# Fitting a Small Protein to a Greasy Patch Ringed with Lysines

A binder for this site had to solve two chemical problems at once. The target offered oily side chains that reward close, water-excluding packing, but lysines lay among them, and a buried positive charge without a partner is costly. The target was a LAGLIDADG homing endonuclease domain-containing protein from Bacillota; proteins of this family typically cut DNA.

Structures and outcomes alike were computed, not measured, so whether any design really binds is unknown.

Target sequence: MFIHEIVGIFKDKNGALIVLESGKKIKVNVLPIQLIDSLKKHFIRPAILHHYKLPILIQDTWLQPTLSLKNKECEFINLFKITKIVQKDYGSQIYFKNYSCFISFPTNLVYRYIKRNLDFKLRISYPFE

Starting design, a 66-residue minibinder: MSRRSRSSSDELDELEDRQIRRFLRQLLRFLASQAPRGAKYNFTVYVDGQKAFTFNSDGGLDDFDD

Predicted starting complex, target first:
Amino acid sequence: MFIHEIVGIFKDKNGALIVLESGKKIKVNVLPIQLIDSLKKHFIRPAILHHYKLPILIQDTWLQPTLSLKNKECEFINLFKITKIVQKDYGSQIYFKNYSCFISFPTNLVYRYIKRNLDFKLRISYPFE
Amino acid sequence: MSRRSRSSSDELDELEDRQIRRFLRQLLRFLASQAPRGAKYNFTVYVDGQKAFTFNSDGGLDDFDD
């Protein structure tokens, strides 16, 4: 049940900050990409693609990479848990039920990723092509 | 009537914390199993600002109960 509650896995110095829907915060001195790699290998059916434009599926949870999966600064966000997006000068302020953060993507790009995540989720749920 | 044993936010929080700790321990143990032989690591987990446990290559698991 824990993974379903993750709104994001963010970079925090040389480690990660896992934020849950409730606003609970978990710090681990392991990078977000290292946590994701462990999560993918822990489950039999990892996400299909490694490209940062596509989300990673772990159980029932979709996590969008913010950068290349080879970049240590890469973070992971459940875009389906976003409640509000506000345009800022050089990015967007992203709101969740009990947390908010800044991302260096303009709002139109964030919305584009949300639509792509939804399209991908629908294709996986309805595999008839 | 004292038969409502569920929906207490405190009981749900305690159950969630135990599940989070257990899962993170499994995840970190798996990550450690992928490390090269002889690699040194020291994993520390904080939950809401409080140290929950450590897991290191010296064979120790220090659990700081919440």
């Amino acid at each position: 049940m824990f993974i379903h509650e993750i709104v994001g896995i963010f970079k925090d110095k040389n480690g990660a900050l896992i934020v849950l829907e409730s606003g609970k915060k978990i710090k681990v001195n392991v990078l977000p990409i290292q946590l994701i790699d462990s999560l993918k290998k822990h489950f039999i059916r990892p996400a299909i693609l490694h490209h940062y434009k596509l989300p990673i599926l772990i159980q029932d949870t979709w996590l969008q990479p913010t950068l290349s999966l080879k970049n240590k600064e890469c973070e992971f966000i459940n875009l389906f848990k976003i409640t509000k997006i506000v345009q800022k000068d050089y990015g967007s302020q992203i709101y969740f039920k009990n947390y908010s953060c800044f991302i260096s993507f303009p709002t139109n790009l964030v919305y584009r990723y949300i639509k792509r995540n939804l399209d991908f989720k629908l294709r996986i749920s309805y595999p008839f092509e | 009537m004292s038969r409502r044993s569920r929906s207490s936010s405190d009981e749900l929080d305690e159950l969630e914390d135990r599940q989070i700790r257990r899962f993170l321990r499994q995840l970190l143990r798996f990550l450690a199993s992928q490390a090269p032989r002889g690699a040194k690591y020291n994993f520390t987990v904080y939950v809401d600002g409080q140290k929950a446990f450590t897991f290191n290559s010296d064979g120790g698991l220090d659990d700081f109960d919440d």

On the target, Phe2, Ile3, Leu35 and Leu39 supplied greasy helical surface, Leu20, Ile26 and Val28 lay in strands, and Lys24, Lys27 and Lys41 brought positive charge. The binder met them with its first helix and first strand. Each candidate below carried one or more substitutions on the current lead, and replaced it only if predicted to be better.

## 1. I20T + L27D + T44V

Per the model, binding after I20T + L27D + T44V, relative to the current lead, moved far downward, so the lead stayed. In the binder's helix, Ile20 had packed on target Phe2, Lys24 and Ile26, and Leu27 on Ser38 and Leu39. Strand residue Thr44 had paired with Asn29 through its backbone. The candidate's pose was too uncertain to show new contacts. A likely contributor was L27D, which set a charge against greasy Leu39, but the three substitutions were not separated.

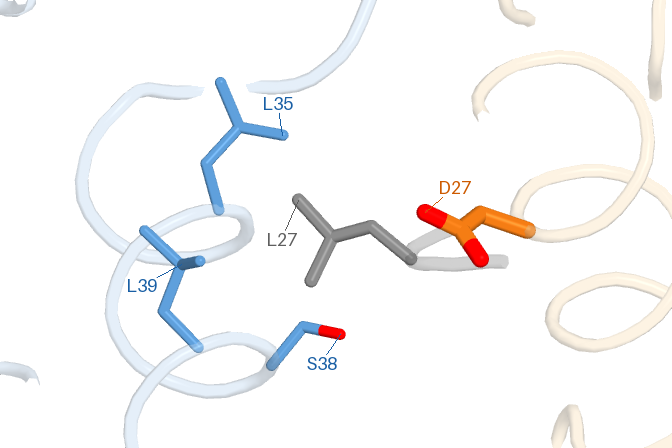
L27D laid onto the earlier design's pose, with the old side chain in gray, the new one in orange, and target residues Leu35, Ser38 and Leu39 in blue. These views use one predicted model apiece and draw its polar contacts as dashes; the description keeps to bonds found in a majority of the models.

## 2. D17E + L31Q + Q34G + D48S

Result for D17E + L31Q + Q34G + D48S. Predicted outcome: large loss of affinity. The lead was kept. Binder Asp17 and Asp48 had both formed salt bridges with target Lys24, Leu31 had packed on Val30 and Ser38, and Gln34 had only brushed Lys41. No trustworthy new pose emerged. D48S removed a negative charge that had faced a lysine, which may have hurt, though any of the four could share the blame.

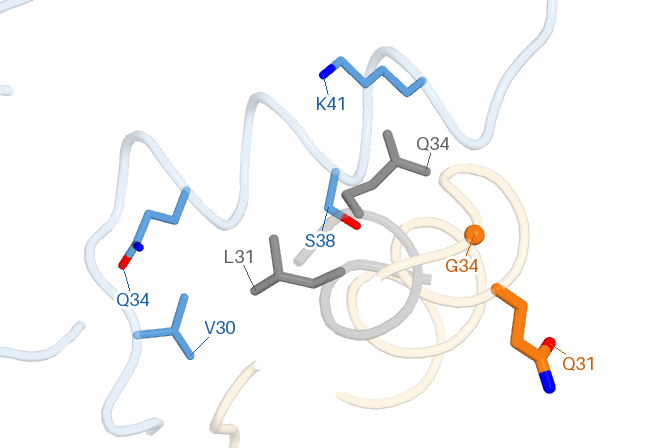
L31Q and Q34G laid onto the earlier design's pose, with target residues Val30, Gln34, Ser38 and Lys41.

## 3. I20L + L24A

I20L + L24A vs. the current lead: predicted to be much weaker, and not carried forward. Both positions sat on the helix facing the target's oily strands. Ile20 packed on Phe2, Lys24 and Ile26, while Leu24 made light contact with Ile18 and Ile26. The new arrangement could not be modelled reliably. Alanine is much smaller than leucine, so L24A probably gave up greasy surface, but this candidate alone could not assign the loss.

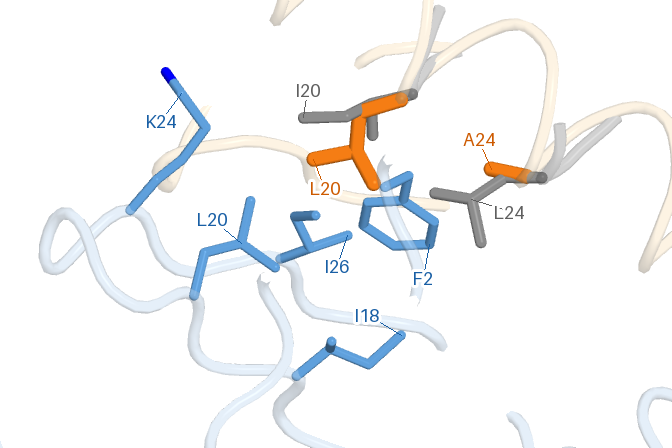
I20L and L24A laid onto the earlier design's pose, with target residues Phe2, Ile18, Leu20, Lys24 and Ile26.

## 4. D17E + L28Y + F30Y + L31G

Per the model, binding after D17E + L28Y + F30Y + L31G moved far downward relative to the current lead, which remained in place. Before the change, binder Asp17 bridged to Lys24, Leu28 lightly touched Val28 and Val30, Phe30 packed on Ser38 and Lys41, and Leu31 packed on Val30 and Ser38. What replaced these contacts was unclear. L31G erased a whole greasy side chain, a plausible part of the cost within a four-way change.

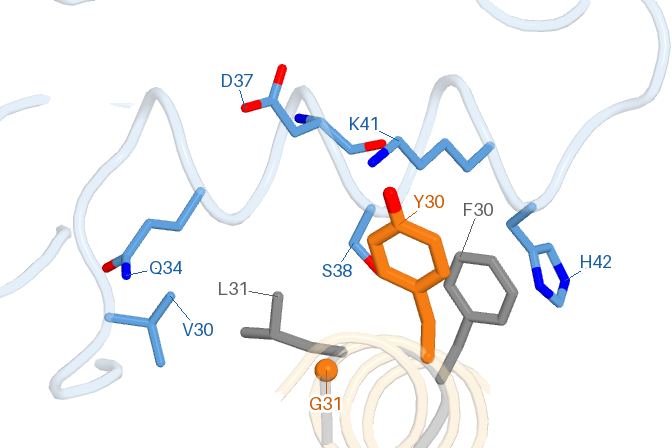
F30Y and L31G laid onto the earlier design's pose, with target residues Val30, Gln34, Asp37, Ser38, Lys41 and His42.

## 5. F30P + T44H

Result for F30P + T44H. Predicted outcome: loss of affinity, plain rather than large. The lead was unchanged. Phe30, on the helix, had packed on target Ser38 and Lys41; Thr44, on the strand, had held Asn29 through its backbone. The new pose was not dependable. Proline fits poorly inside a helix, so F30P may have disturbed the binder itself, though T44H could also have contributed.

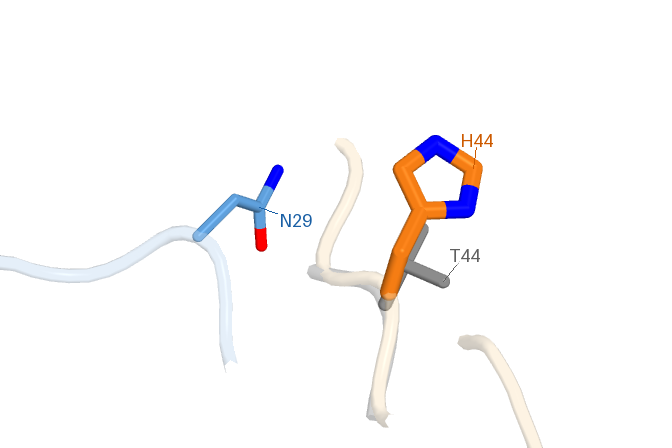
T44H beside target residue Asn29.

## 6. I20L + L28M

I20L + L28M vs. the current lead: predicted to be about equivalent, so the lead stayed. Here the pose was readable. Leu20 still packed on target Phe2 and Ile26 but lost Lys24, and Met28 grazed Leu35 instead of Val28 and Val30. Nearby, binder Leu24 gained packing on Ile26, while Leu27 lost its backbone hydrogen bond to Ser38. Leucine and isoleucine are similar in size and oiliness, which probably helped the swap pass.

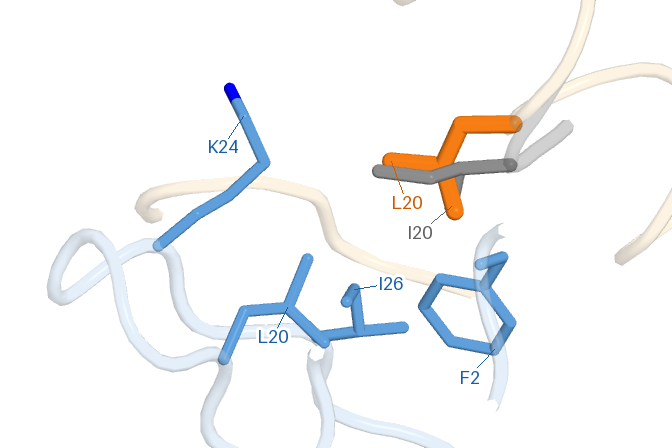
I20L with target residues Phe2, Leu20, Lys24 and Ile26.

## 7. I20W + F30I

Per the model, binding after I20W + F30I, relative to the current lead, moved neither up nor down, and the lead was retained. Trp20 packed on target Phe2, Ile6, Leu20 and Ile26 and hydrogen-bonded to Glu5, but no longer packed on Lys24. Ile30 kept Ser38 and Lys41 and added His42. Binder Gln19, Leu24 and Gln34 also gained contacts, with Phe2, Ile26 and Lys41 respectively. The longer contact list did not explain the flat result.

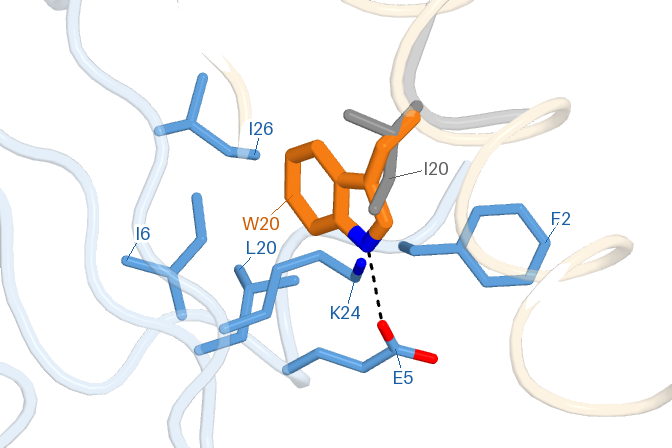
I20W with target residues Phe2, Glu5, Ile6, Leu20, Lys24 and Ile26.

## 8. F23L + L28M + Q34S

Result for F23L + L28M + Q34S. Predicted outcome: plain loss of affinity, with no change of lead. Binder Phe23 had been a central helical contact, packing on target Phe2, Ile3, Leu39 and Phe43. Leu28 and Gln34 had made only slight contacts. The candidate's own contacts could not be read with confidence. Leucine is smaller than phenylalanine and has no aromatic ring, so F23L may have covered this patch less well.

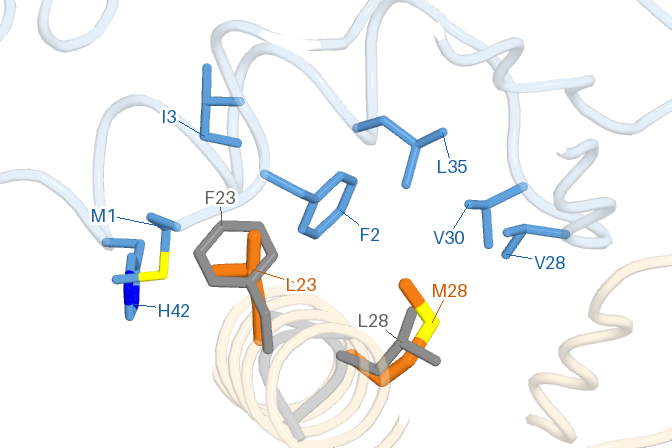
F23L and L28M with target residues Met1, Phe2, Ile3, Val28, Val30, Leu35 and His42.

## 9. E16D + L24I + F43R

E16D + L24I + F43R vs. the current lead: predicted to be much weaker, and set aside. Glu16 had packed on target Lys24 despite lying near like-charged Glu5, Leu24 had lightly touched Ile18 and Ile26, and Phe43, on the strand, had packed on Val30. No firm pose was available afterward. F43R replaced an oily ring with a positive charge beside a valine, a probable but unisolated cause.

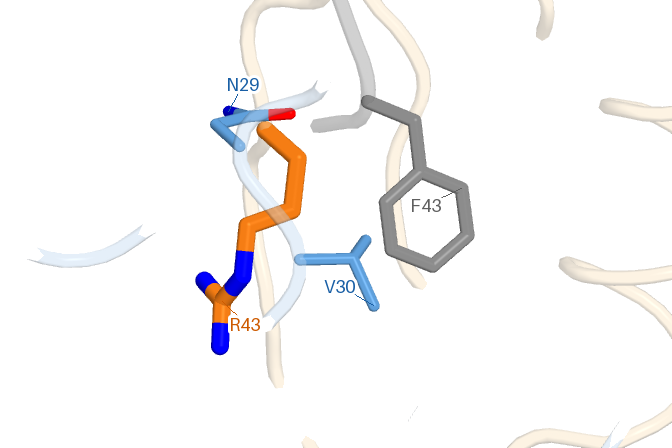
F43R laid onto the earlier design's pose, with target residues Asn29 and Val30.

## 10. D17E + F43G

Per the model, binding after D17E + F43G moved far downward relative to the current lead, which stayed. Asp17 had formed a salt bridge with target Lys24, and Phe43 had packed on Val30. Their replacements could not be placed reliably. Glutamate keeps aspartate's charge, whereas glycine has no side chain with which to cover Val30. That makes F43G the likelier culprit, without proving it.

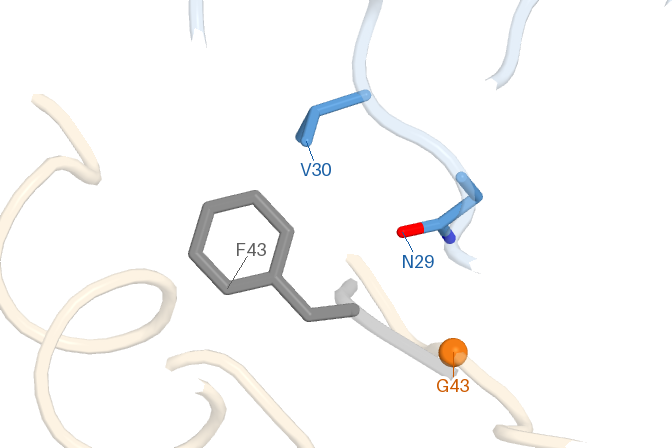
F43G with target residues Asn29 and Val30.

## 11. D17S + F43E + V47E

Result for D17S + F43E + V47E. Predicted outcome: large loss of affinity. The lead held its place. The starting contacts were Asp17's salt bridge with target Lys24, Phe43's packing on Val30, and strand residue Val47's packing on Lys24. The altered interface remained unresolved. F43E put a charge against a greasy valine, which may have counted against it, but D17S and V47E changed the surroundings of Lys24 at the same time.

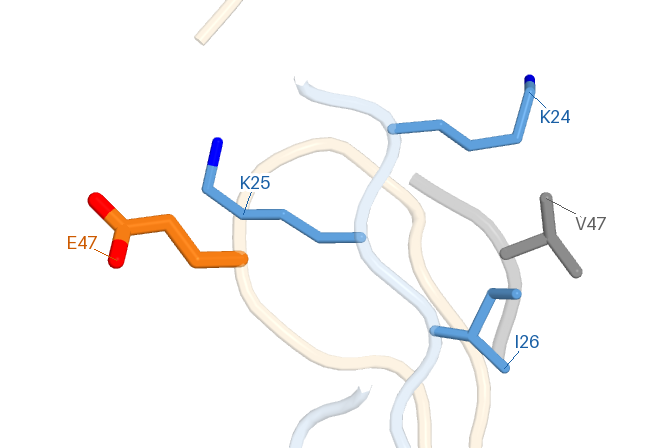
V47E laid onto the earlier design's pose, with target residues Lys24, Lys25 and Ile26.

## 12. D10T + L24I + F30L + Q34R

D10T + L24I + F30L + Q34R vs. the current lead: predicted to be stronger, and this candidate became the new lead. Ile24 packed on target Phe2 and Ile26, where Leu24 had made only light contact. Leu30 packed on His42 instead of Ser38 and Lys41. Arg34 formed a salt bridge with Asp37, though it also sat near like-charged Lys41. Residue 10 had no steady contact before or after, and Leu31 lost Ser38. The new charge pairing may have helped, but the four changes share the credit.

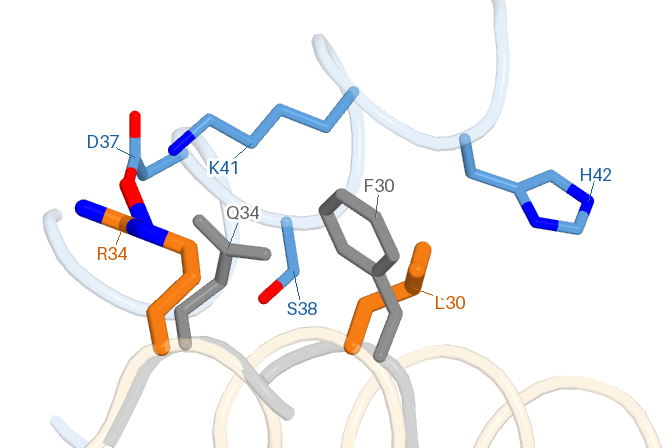
F30L and Q34R with target residues Asp37, Ser38, Lys41 and His42.

## 13. E16I + D17H + F23Y

Per the model, binding after E16I + D17H + F23Y, relative to the current lead, moved far downward, and the lead did not change. Ile16 and His17 had no steady target contacts, so Asp17's salt bridge with Lys24 was gone. Tyr23 kept only Ile3 from Phe23's former set of Phe2, Ile3, Leu39 and Phe43. Leu27 also lost its contacts with Ser38. Small gains by Ile20, on target Leu20, and Arg34, to Asp37's backbone, did not compensate. Losing the negative charge opposite Lys24 probably contributed.

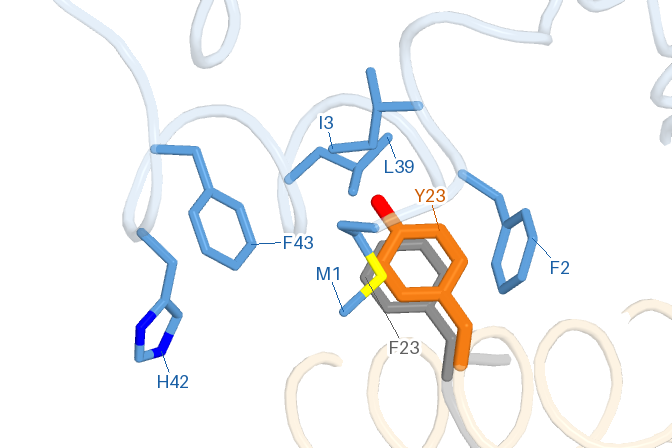
F23Y with target residues Met1, Phe2, Ile3, Leu39, His42 and Phe43.

## 14. Q26F + L31N

Result for Q26F + L31N. Predicted outcome: large loss of affinity, leaving the lead as it was. On the helix, binder Gln26 had packed on target His42, and Leu31 on Val30 and Gln34. The replacement contacts were too uncertain to describe. Asparagine is polar and a poor substitute for leucine against valine, so L31N was a reasonable suspect; Q26F was not tested apart from it.

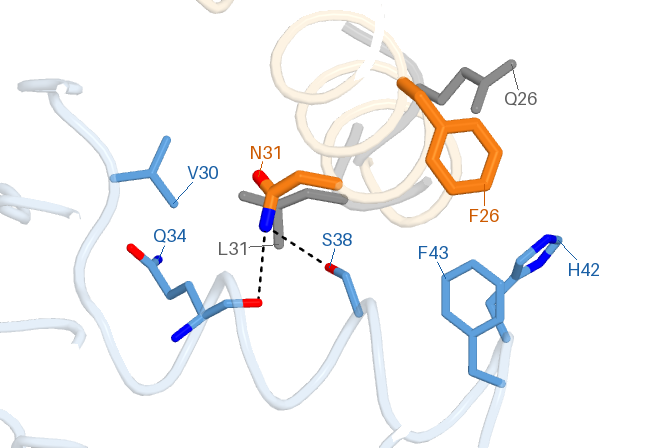
L31N and Q26F with target residues Val30, Gln34, Ser38, His42 and Phe43.

## 15. S9R + N42R + Y46E

S9R + N42R + Y46E vs. the current lead: predicted to be about equivalent, so nothing was carried forward. Residue 9 lacked a steady target contact in either form. On the strand, Arg42 preserved the backbone hydrogen bond to target Asn29, and Glu46 preserved the backbone-to-backbone bond with Lys27. Because the binder's backbone made both bonds, they could survive a change of side chain, which probably explains the tolerance.

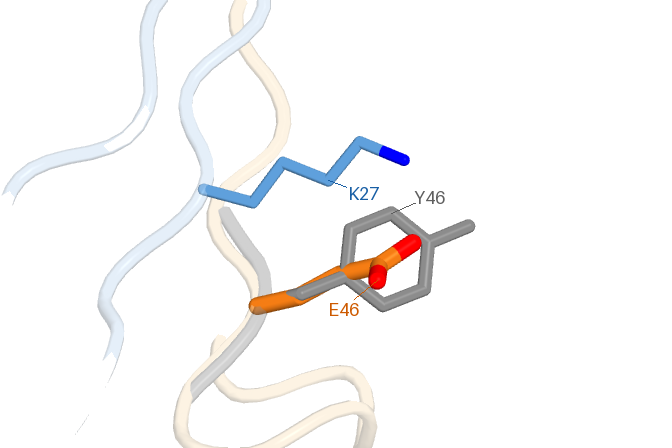
Y46E with target residue Lys27.

## 16. Q26M + V45A + K51L

Per the model, binding after Q26M + V45A + K51L, relative to the current lead, moved far upward, and the candidate became the new lead. Met26 lightly touched target Leu39, His42 and Phe43, where Gln26 had packed on His42. Ala45 only grazed Lys27 and Val28, and residue 51 touched nothing steadily in either form. Glu16 gained a hydrogen bond to Ser22, Ile20 packed on Leu20, and Leu27 exchanged its Ser38 contacts for Leu35. Phe23 lost Phe43. These mixed shifts did not account for so large a gain.

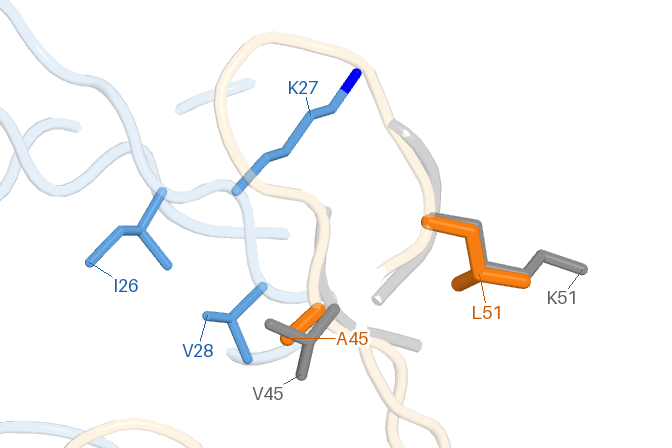
V45A and K51L with target residues Ile26, Lys27 and Val28.

## 17. L28A + Y46H

Result for L28A + Y46H. Predicted outcome: no clear change in affinity, and no change of lead. Ala28 lost Leu28's faint touch on target Val28, while His46 kept the backbone-to-backbone bond with Lys27. Elsewhere, binder Gln19 gained Phe2, Phe23 gained Ile18 and Phe43 gained Val28, but Leu31 lost Leu35. Leu28 had contributed little contact to begin with, so trimming it to a smaller side chain probably cost little.

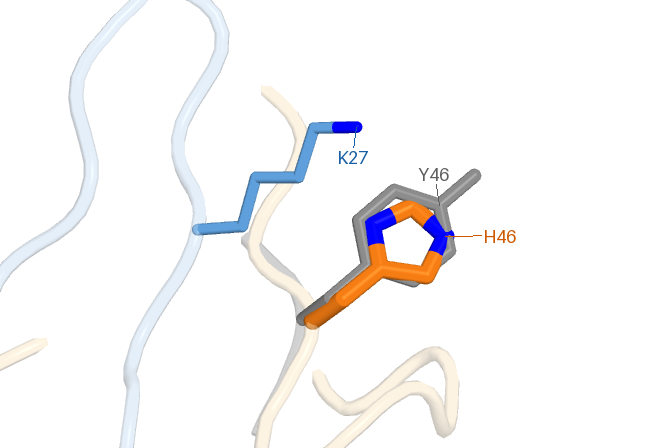
Y46H with target residue Lys27.

## 18. D17T + L30M + L31G + A45T

D17T + L30M + L31G + A45T vs. the current lead: predicted to be much weaker, and rejected. Asp17 had bridged to target Lys24, Leu30 had packed on Ser38 and His42, Leu31 had packed on Val30 and Leu35, and Ala45 had grazed Lys27 and Val28. No new contact could be assigned with confidence. D17T removed the charge facing Lys24 while L31G removed greasy bulk; either may have hurt, and the combination could not tell them apart.

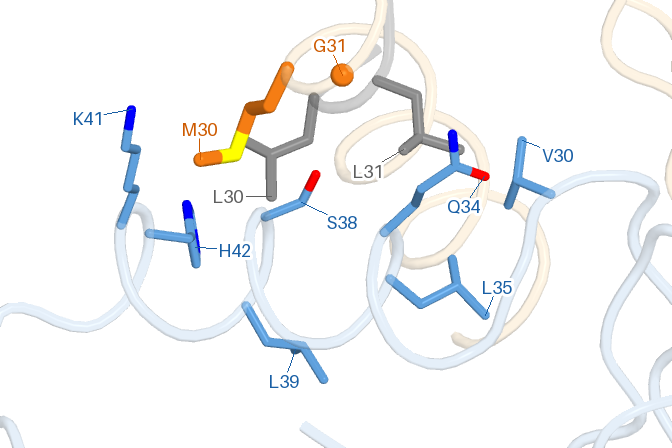
L30M and L31G with target residues Val30, Gln34, Leu35, Ser38, Leu39, Lys41 and His42.

## 19. Q19M + D63E

Per the model, binding after Q19M + D63E, relative to the current lead, moved upward, and this candidate took over as lead. Met19, near the start of the helix's contact face, packed on target Phe2, which Gln19 had barely reached. Residue 63 had no steady contact before or after. Methionine is less polar than glutamine and better suited to an oily neighbor, a likely reason for the gain, although D63E was not tested separately.

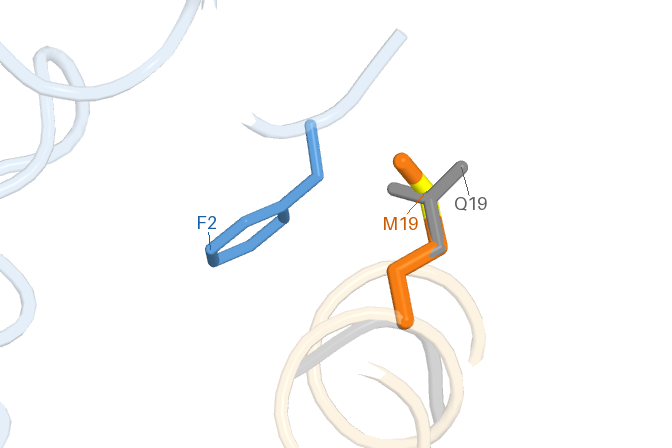
Q19M with target residue Phe2.

## The best design and what this target wants

The last candidate was the best overall, with predicted binding far stronger than the starting design's.

Final design: MSRRSRSSSTELDELEDRMIRRFIRMLLRLLASRAPRGAKYNFTAYVDGQLAFTFNSDGGLDEFDD

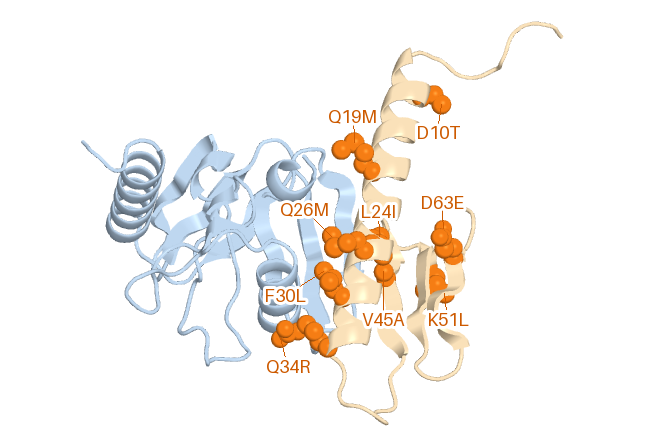
The whole final complex, with the target in pale blue, the binder in pale orange, and side chains that differ from the start as orange spheres.

The predictions favor a greasy helical face. Positions 19, 20, 23, 24, 27, 30 and 31 carried much of it, meeting target Phe2, Ile3, Ile26, Val30, Leu35, Leu39 and His42. Position 20 accepted leucine or tryptophan in candidates that held level. Position 23 is best left as phenylalanine, since both candidates with leucine or tyrosine there fell. Leucine suits position 31, where every candidate with glutamine, asparagine or glycine fell far. Position 30 appeared in winning company as leucine, and position 26 as methionine, but neither was isolated.

Charge belongs where it has a partner. Aspartates at 17 and 48 faced Lys24, and every candidate that altered either one lost heavily, always alongside other changes. Arginine at 34, near Asp37 and Ser38, arrived with a gain but remained close to Lys41.

On the strand, the predictions favor phenylalanine at 43; arginine, glutamate and glycine all appeared in badly weakened candidates. Backbone pairing at 42, 44 and 46 ties the strand to Asn29 and Lys27. Side chains at 42 and 46 looked flexible, while both candidates that changed 44 declined.

The main things to avoid, then, are polar or missing side chains against the oily patch and the loss of negative charge near Lys24. Because most substitutions were tested in groups, these are leanings to test one at a time, not settled rules.